# Shaping an antibody Fv against a bacterial ABM domain

The starting design is an antibody Fv that lies across a helical stretch of a bacterial ABM domain-containing protein and reaches onto a neighbouring strand. Every structure and outcome here reflects how a predictive model sees the interface, and none comes from an experiment.

Target: MAILMIHDVSDGRLAEYDRVIKALEAAGQGNPPGRLSHVAARKGDGYLVVDVWESQEAFDRFGQTLVPLLEQAGGRVPTPQIHPVHNVIKGA

Starting design: VH: EVKLLESGGGLVQPGGSLKLSCAASGFNFRYSNMNWVRQAPGKGLEWIGEISYNGKTINYTPSLKDKFIISRDNAKNTLYLQMIKVRSEDTALYYCVRTAIFTHAIYSWGQGTLVTVSA VL: QAVVTQESALTTSPGETVTLTCRSSTGAVTDGMHINWVQEKPDHLFTGLIGGVGSRLPGVPARFSGSLIGDKAALTITGAQTEDEAIYFCALVNNGIYVFGGGTKLTVL

In silico complex, binder last:
């Protein structure tokens, strides 16, 4: 069962997001197994991340990689919103 | 394979104290939340508390928070439960439980260690 | 303090579909709560079945599914088998606090 993950970072900066993404890419985790899409957007003074994951297990497994990188970057481990996916429509 | 092995149970007198251990292997202990859950004889499950992967956040069942201290040693892959001034109603099997950081899914259970509080 | 309520006992037969429910005293169970279902077999053998909102955990047979029905969490066993005779606990997680239900004893005759 696919899941939607929403992480709203009202007190974060995109430069910090970019550092984490680069660290993930350097660790070979730029395209982690089971992540179907990843979107980051500006929102106010922070940013918003929306992921679609193929399963809860895949997302939970990715946390084992993400959490160390967030700690190295001096960031807080997020409390994301998680919802079951009802439908996904891809663009052309 | 995931293994959670509790130890340190046994007979203890009322008012005494006891420290339980849970040795963990087969998963990334450092990046998992860990829990203690107990089951009194003939009773259901009672969640005692959860300690975050880095040990900085500890949540307890409110009525139990002054009876127990949860700690972890990430260098030894070990979870601990300190029991304080035990009473007869603390007689139970005590289980070590692994949960996911983000989803709180309960992934793994130990076999339990028996604590008996008897005069 | 929240109380989580389950049926005390249910009886089913092999091949039948059975649904167990899990209700919170504090209000409706919503998709914003994290929901766990756990199976207890003799002797005190606990296995996680469902975590989060209806997600089957690794290695759990496909006949087990989690859902929301009305204001309750539900565990459905589609085509019950004799080895499914067990005690089933739900746990609701809210603000980092887990509350277990009293457990449902499922008999498969």
């Amino acid at each position: 069962m696919a899941i939607l993950m929403i992480h709203d970072v009202s007190d974060g900066r995109l430069a910090e997001y970019d550092r984490v993404i680069k660290a993930l890419e350097a660790a070979g985790q730029g395209n982690p197994p089971g992540r179907l899409s990843h979107v980051a957007a500006r929102k106010g003074d922070g940013y918003l991340v929306v992921d679609v994951w193929e399963s809860q297990e895949a997302f939970d497994r990715f946390g084992q990689t993400l959490v160390p990188l967030l700690e190295q970057a001096g960031g807080r481990v997020p409390t994301p919103q998680i919802h079951p996916v009802h439908n996904v429509i891809k663009g052309a | 394979e995931v293994k959670l092995l509790e130890s340190g149970g046994g007979l203890v007198q009322p008012g005494g104290s006891l420290k339980l251990s849970c040795a963990a292997s087969g998963f990334n202990f450092r990046y998992s939340n860990m829990n203690w859950v107990r089951q009194a004889p003939g009773k259901g499950l009672e969640w005692i508390g959860e300690i975050s992967y880095n040990g900085k956040t500890i949540n307890y069942t409110p009525s139990l928070k002054d009876k127990f201290i949860i700690s972890r040693d990430n260098a030894k892959n070990t979870l601990y439960l300190q029991m304080i001034k035990v009473r007869s109603e603390d007689t139970a099997l005590y289980y070590c439980v692994r949960t996911a950081i983000f989803t709180h899914a309960i992934y793994s259970w130990g076999q339990g260690t028996l604590v008996t509080v008897s005069a | 303090q929240a109380v989580v309520t389950q049926e005390s006992a249910l009886t089913t037969s092999p091949g039948e579909t059975v649904t167990l429910t899990c209700r919170s005293s504090t209000g409706a169970v919503t998709d914003g709560m994290h929901i766990n279902w756990v199976q207890e077999k003799p002797d005190h053998l606990f296995t996680g079945l469902i975590g989060g909102v209806g997600s089957r955990l690794p290695g759990v047979p496909a006949r087990f599914s989690g859902s929301l029905i009305g204001d309750k969490a539900a565990l459905t066993i589609t085509g019950a088998q004799t080895e499914d005779e067990a005690i089933y606990f739900c746990a609701l997680v809210n603000n980092g606090i887990y509350v277990f239900g009293g457990g449902t004893k499922l008999t498969v005759l």

Numbering is sequential along each chain. Residues marked VH or VL belong to the antibody, and all others to the target.

CDR-H3 occupies the centre. VH Phe102 nestles among target Phe59, Gly63 and nearby loop residues, while VH Thr103 and VH Tyr107 hydrogen-bond to Asp60. On one flank, VH Tyr31 covers Gln64, Val67 and Pro68, and VH Arg30 forms a salt bridge with Glu71. On the other, CDR-L2 meets Gln56, Glu57 and Pro84.

Each mutant is built from and compared with the template, the best design so far.

## 1. VH Ala105→Ser and VL Gly54→Trp

Problem: What follows from VH Ala105→Ser in CDR-H3 with VL Gly54→Trp in CDR-L2?

Solution: The mutant ranks higher and becomes the template. VH Ser105 hydrogen-bonds to target Gln56, which the alanine only grazed, and VL Trp54 spreads its ring over Met1 and Pro84. VL Gly51 loses its backbone bond to Gln56. Either the new polar link or the added nonpolar surface could account for the gain.

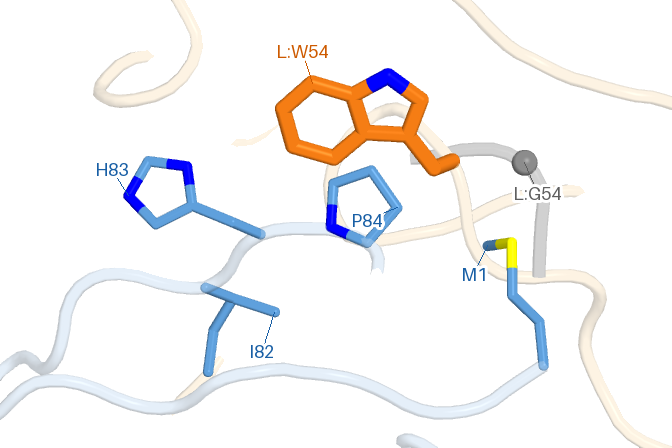
VL Gly54→Trp near target Met1, Ile82, His83 and Pro84, with old side chains gray, new ones orange and target residues blue. Here and below, any dashes link polar atoms that lie close in one sampled model; only those that persist from model to model count as bonds in the text.

## 2. VH Ile101→Leu

Problem: How does VH Ile101→Leu in CDR-H3 fare?

Solution: The rank is essentially unchanged, so the template stays. Both side chains rest against target Val67, which suggests that these similarly sized hydrophobic residues do the same job.

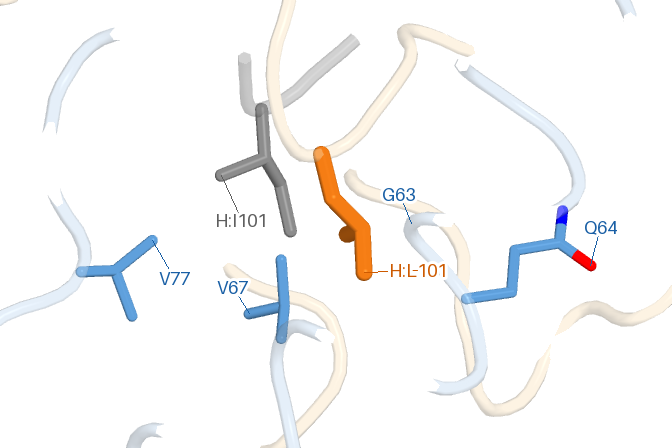
VH Ile101→Leu beside target Gly63, Gln64, Val67 and Val77.

## 3. VH His104→Pro and VL Val53→Ile

Problem: What comes of VH His104→Pro in CDR-H3 with VL Val53→Ile in CDR-L2?

Solution: Predicted affinity stays about level, and neither replacement is kept. Neither position touches the target consistently, before or after. VH Thr103 gains hydrogen bonds to Gln56 and Asp60, but lost packing at Gln64 and Glu71 may offset them.

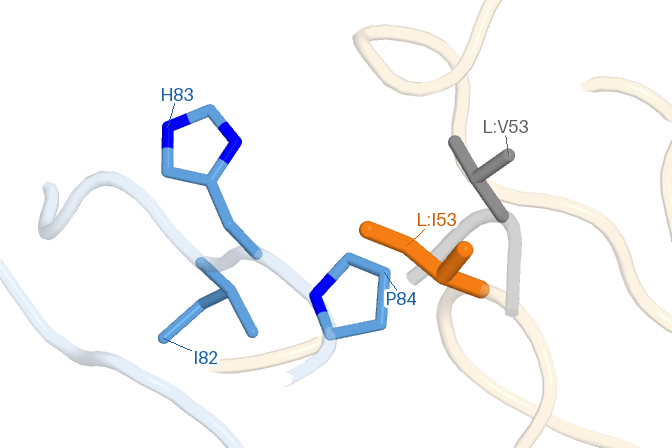
VL Val53→Ile with target Ile82, His83 and Pro84.

## 4. VH Tyr107→Arg and VL Gly51→Asp

Problem: What is the effect of VH Tyr107→Arg in CDR-H3 with VL Gly51→Asp in the framework?

Solution: The mutant is far inferior by the score and is dropped. No reliable binding arrangement emerges, so the new contacts are unknown. Arginine might seem to suit target Asp60, but it removes a tyrosine that both covers and hydrogen-bonds to that residue. The aspartate adds bulk and charge near Gln56. Either could be responsible.

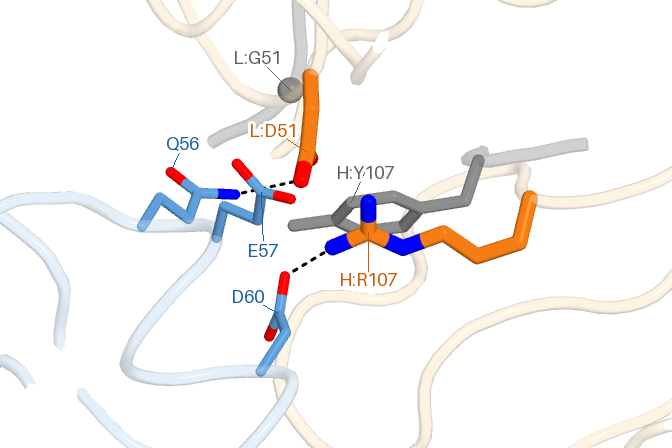
VH Tyr107→Arg and VL Gly51→Asp with target Gln56, Glu57 and Asp60.

## 5. VH Ala100→Gly and VL Val53→Ile

Problem: What happens when VH Ala100→Gly in CDR-H3 accompanies VL Val53→Ile?

Solution: Predicted affinity increases, and both replacements enter the template. Glycine gives up most of alanine's contact with target Asp60, yet VH Phe102 and VH Thr103 gain backbone hydrogen bonds to that residue, and VH Tyr107 reaches Glu57. Removing the methyl group may let the loop settle closer. VL Ile53 makes no lasting contact, though its contribution cannot be excluded.

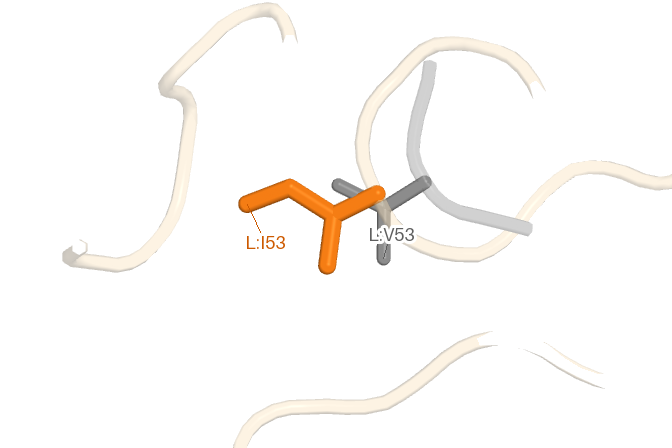
VL Val53→Ile, with no target residue near enough to draw.

## 6. VL Trp54→Gly and VL Leu57→Asn

Problem: How do VL Trp54→Gly and VL Leu57→Asn, both in CDR-L2, compare with the template?

Solution: The pair is superior by the score and is carried forward. The tryptophan's contact with target Pro84 disappears, and VL Asn57 has no stable partner where leucine brushed Gln56. However, VL Ser55 and VH Tyr107 gain hydrogen bonds to the backbones of Gln56 and Glu57, respectively. Closer polar contact may outweigh the lost ring.

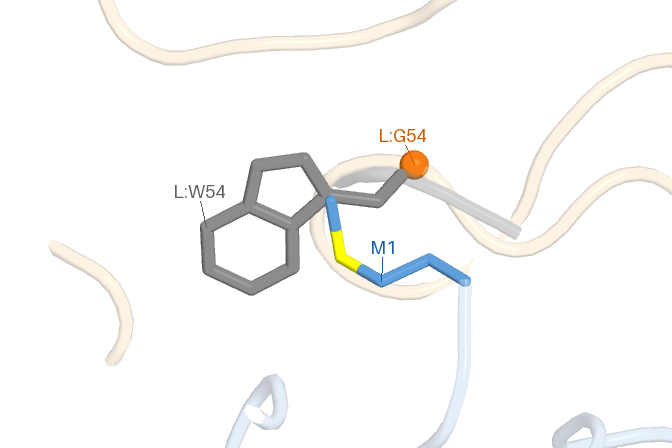
VL Trp54→Gly near target Met1, with the old binder superimposed on the new pose.

## 7. VH Gly100→Asn

Problem: What does VH Gly100→Asn do in CDR-H3?

Solution: Predicted affinity decreases sharply, and glycine stays. The asparagine makes its own hydrogen bond to target Asp60, but VH Phe102 loses its backbone bond there, along with packing against Asp60 and Pro78. A side chain here appears to unseat a more valuable neighbour.

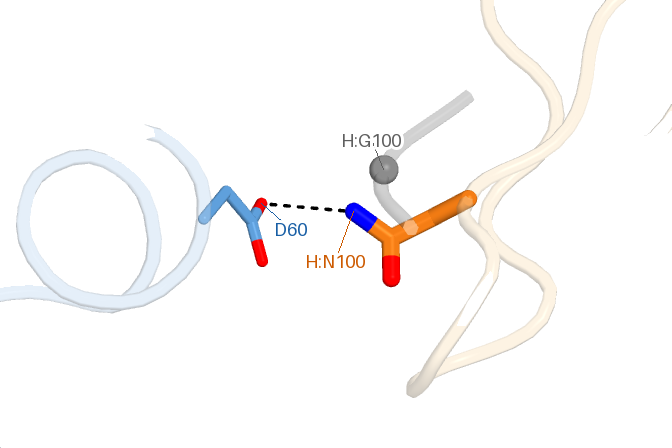
VH Gly100→Asn next to target Asp60.

## 8. VL His34→Tyr

Problem: Where does VL His34→Tyr in CDR-L1 leave the design?

Solution: It ranks about the same, and the template is retained. Histidine skims target Gln56, and tyrosine merely skims Ile82. VL Ile53 gains packing against Ile3, Gln56 and Ile82, while VH Ser105 and VL Ser55 lose hydrogen bonds to Gln56, apparently an even trade.

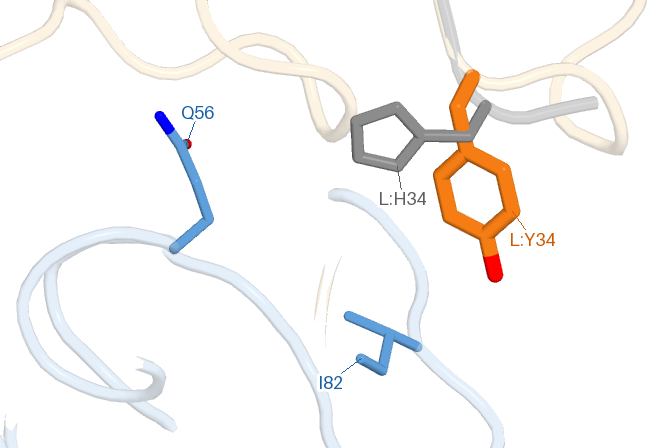
VL His34→Tyr with target Gln56 and Ile82.

## 9. VH Gly100→Ala and VH Ile101→Leu

Problem: What results from combining VH Gly100→Ala and VH Ile101→Leu in CDR-H3?

Solution: This mutant ranks much lower and is set aside. The leucine touches target Gly63 as well as Val67, and the alanine hardly meets Asp60, but VH Phe102 again loses its backbone bond to Asp60. Since leucine alone was neutral on an earlier template, alanine is the likelier cause.

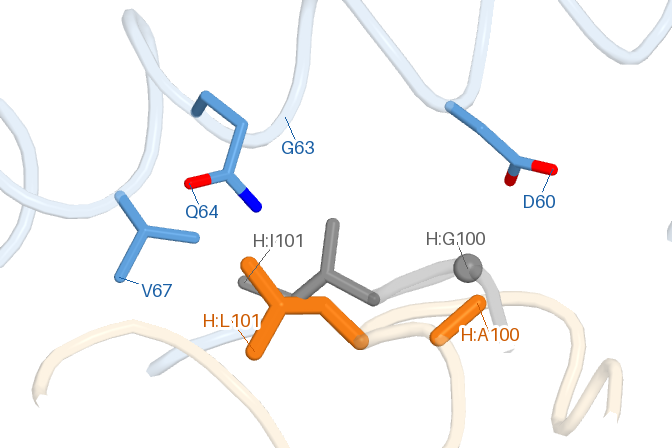
VH Ile101→Leu and VH Gly100→Ala with target Asp60, Gly63, Gln64 and Val67.

## 10. VH Tyr53→Asp and VH Phe102→Asn

Problem: How does the design respond to VH Tyr53→Asp in CDR-H2 with VH Phe102→Asn in CDR-H3?

Solution: Predicted affinity decreases greatly, and both are discarded. VH Asp53 trades contact with target Val67 for a hydrogen bond to Gln64. VH Asn102 bonds to the Phe59 backbone but abandons Gly63, Leu66, Val67 and Pro78, and the antibody shifts position. Small polar groups probably cannot replace aromatic rings on this hydrophobic patch, although the two effects are not separated.

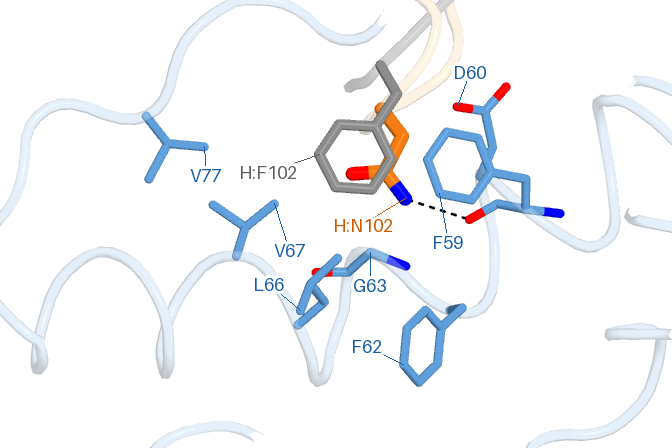
VH Phe102→Asn among target Phe59, Asp60, Phe62, Gly63, Leu66, Val67 and Val77.

## 11. VL Ile53→Tyr

Problem: What follows from VL Ile53→Tyr in CDR-L2?

Solution: The mutant ranks higher and takes over as the template. Isoleucine leaned on target Pro84, whereas tyrosine lies against Ile82, which VH Thr103 now also touches. VL Ser55 gains a backbone bond to Gln56 as VH Ser105 loses its hydrogen bond there. The broad ring plausibly covers the hydrophobic strand residue better.

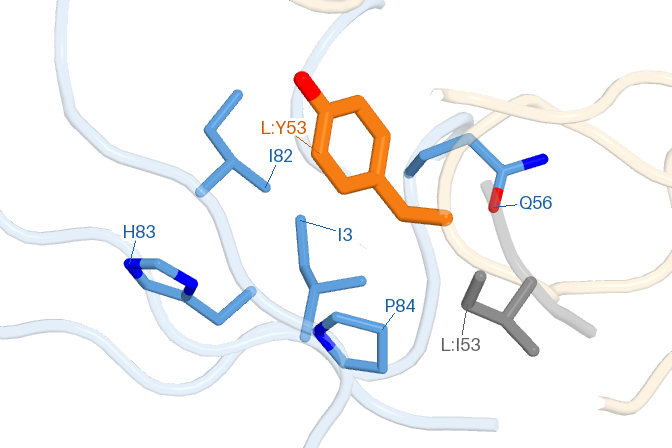
VL Ile53→Tyr near target Ile3, Gln56, Ile82, His83 and Pro84, with the old binder superimposed on the new pose.

## 12. VH Gly100→Tyr and VH Ile101→Asn

Problem: What is the effect of VH Gly100→Tyr with VH Ile101→Asn in CDR-H3?

Solution: By the score the mutant is markedly inferior, so the template stands. The tyrosine reaches target Phe59 and Asp60, but VH Phe102 loses its contact with the first and its backbone bond to the second. The asparagine keeps none of isoleucine's contacts with Asp60, Gly63 and Val67. Crowding and lost hydrophobic cover may both contribute.

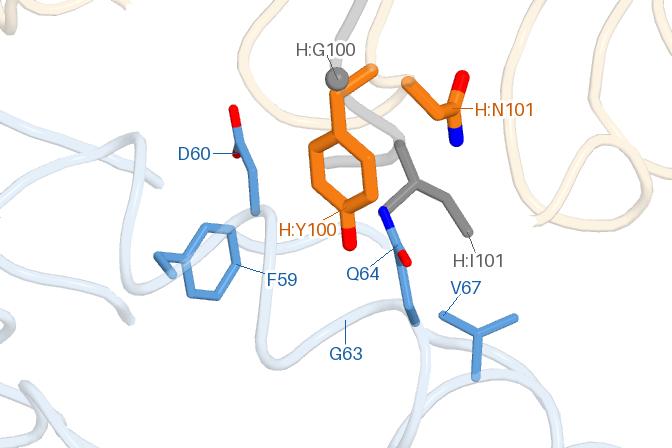
VH Ile101→Asn and VH Gly100→Tyr with target Phe59, Asp60, Gly63, Gln64 and Val67.

## 13. VH Ser32→Leu and VH Ile101→Val

Problem: How does VH Ser32→Leu in CDR-H1 fare with VH Ile101→Val in CDR-H3?

Solution: The pair ranks far lower and is not adopted. Leucine, like serine, scarcely touches target Gln64. Valine gains a backbone bond to Asp60 but loses isoleucine's packing along the helix, and VH Tyr31 loses its bond to Glu71. Valine may be too short, or leucine may disturb CDR-H1.

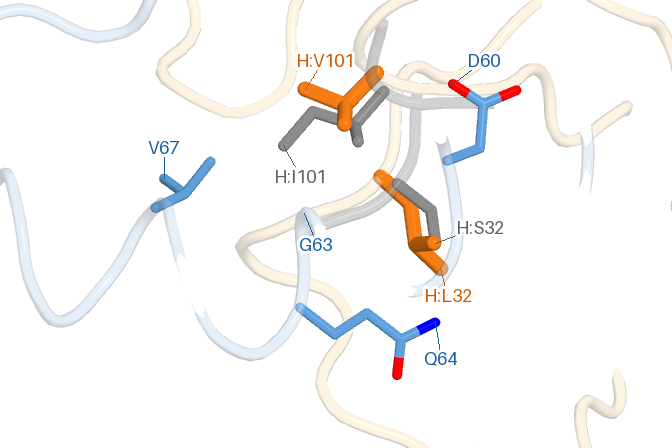
VH Ile101→Val and VH Ser32→Leu with target Asp60, Gly63, Gln64 and Val67.

## 14. VH Gly100→Ala and VL Tyr53→Thr

Problem: What comes of VH Gly100→Ala in CDR-H3 with VL Tyr53→Thr in CDR-L2?

Solution: There is a large decrease in predicted affinity, and the template remains. The threonine looks well connected, touching target Ile3 and Ile82 and hydrogen-bonding to Gln56. But alanine presses against Asp60, and the VH Phe102 backbone bond vanishes again. That recurring loss points to alanine, though removing the tyrosine may also cost something.

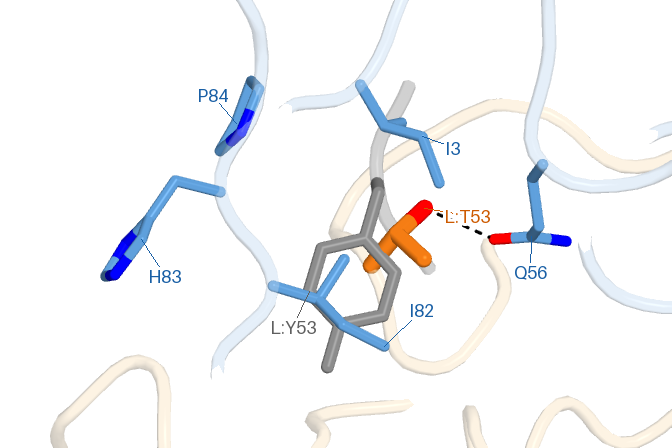
VL Tyr53→Thr with target Ile3, Gln56, Ile82, His83 and Pro84.

## 15. VH Ile101→Tyr

Problem: What does VH Ile101→Tyr do in CDR-H3?

Solution: The mutant ranks much lower, so isoleucine is kept. Tyrosine retains target Val67 and reaches Val77 but leaves Asp60 and Gly63. VH Phe102 loses Val67, and VH Thr103 loses Ile82. The ring seems too bulky to share this surface with its neighbours.

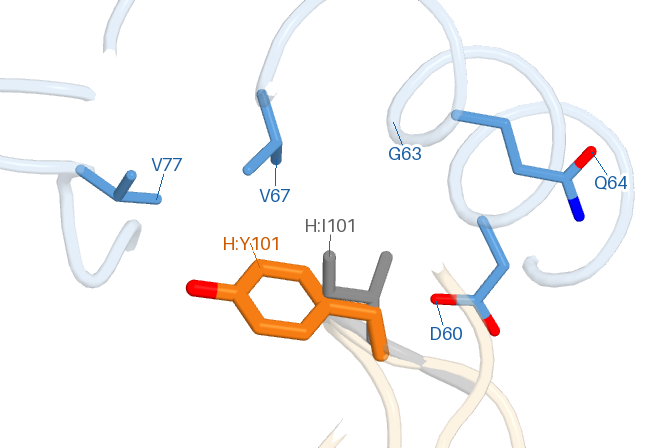
VH Ile101→Tyr with target Asp60, Gly63, Gln64, Val67 and Val77.

## 16. VH Ile101→Pro and VH Tyr107→Arg

Problem: How do VH Ile101→Pro and VH Tyr107→Arg, both in CDR-H3, compare with the template?

Solution: They are far inferior by the score and are left behind. The complex cannot be modelled with confidence, so no new contacts explain the result. Proline restricts the backbone and removes isoleucine's side chain, while arginine replaces a tyrosine bonded to target Glu57 and Asp60. Both VH Arg107 mutants end this way, but neither tests it alone.

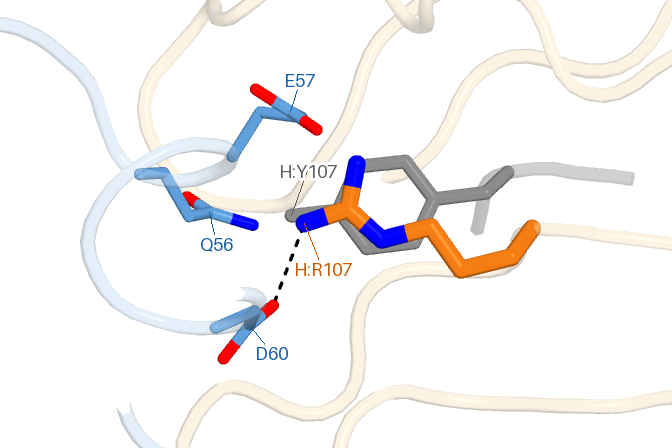
VH Tyr107→Arg with target Gln56, Glu57 and Asp60.

## 17. VH Tyr31→Asn and VH Ser105→Thr

Problem: What results from VH Tyr31→Asn in CDR-H1 with VH Ser105→Thr in CDR-H3?

Solution: Predicted affinity is roughly unchanged, and the template stays. Asparagine gives up tyrosine's contacts with target Val67, Pro68 and Glu71 but hydrogen-bonds to the backbones of Asp60 and Gln64. Threonine bonds to Gln56, which serine now only grazes, while the VH Arg30 salt bridge disappears. Gains and losses appear to cancel.

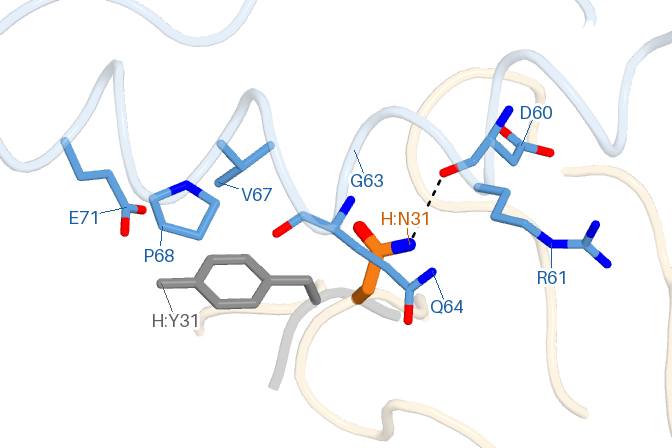
VH Tyr31→Asn with target Asp60, Arg61, Gly63, Gln64, Val67, Pro68 and Glu71.

## The resulting design

The best design is mutant 11, which ranks far higher than the start and has a confidently predicted interface. It carries VH Ala100→Gly, VH Ala105→Ser, VL Val53→Tyr and VL Leu57→Asn, with VL position 54 back at glycine.

Final design: VH: EVKLLESGGGLVQPGGSLKLSCAASGFNFRYSNMNWVRQAPGKGLEWIGEISYNGKTINYTPSLKDKFIISRDNAKNTLYLQMIKVRSEDTALYYCVRTGIFTHSIYSWGQGTLVTVSA VL: QAVVTQESALTTSPGETVTLTCRSSTGAVTDGMHINWVQEKPDHLFTGLIGGYGSRNPGVPARFSGSLIGDKAALTITGAQTEDEAIYFCALVNNGIYVFGGGTKLTVL

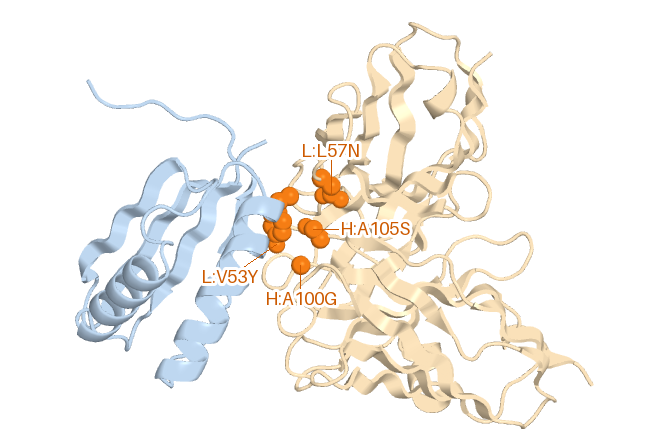
The final complex, with the target pale blue, the binder pale orange and side chains that differ from the start as orange spheres.

## What this target wants

The predictions favor a CDR-H3 seated closely around target Asp60. Glycine suits VH position 100: every larger residue tried in its place loses the VH Phe102 backbone bond to Asp60, and those mutants rank far lower. VH Thr103 and VH Tyr107 supply hydroxyl groups to the same aspartate.

The patch around target Phe59, Gly63, Val67 and Pro78 appears to need hydrophobic cover, from a medium aliphatic side chain such as isoleucine at VH position 101 and an aromatic ring at VH position 102. At the edge, the predictions favor tyrosine at VL position 53 against Ile82, while VL Ser55 and VL Asn57 offer polar partners to Gln56. The CDR-H1 contacts with Glu71 seem more exchangeable.

The predictions argue against any side chain at VH position 100 and a bulky ring at VH position 101. With less certainty, they also disfavor arginine at VH position 107 and small polar residues on the hydrophobic patch. An added hydrogen bond is a poor bargain when it unseats the central loop.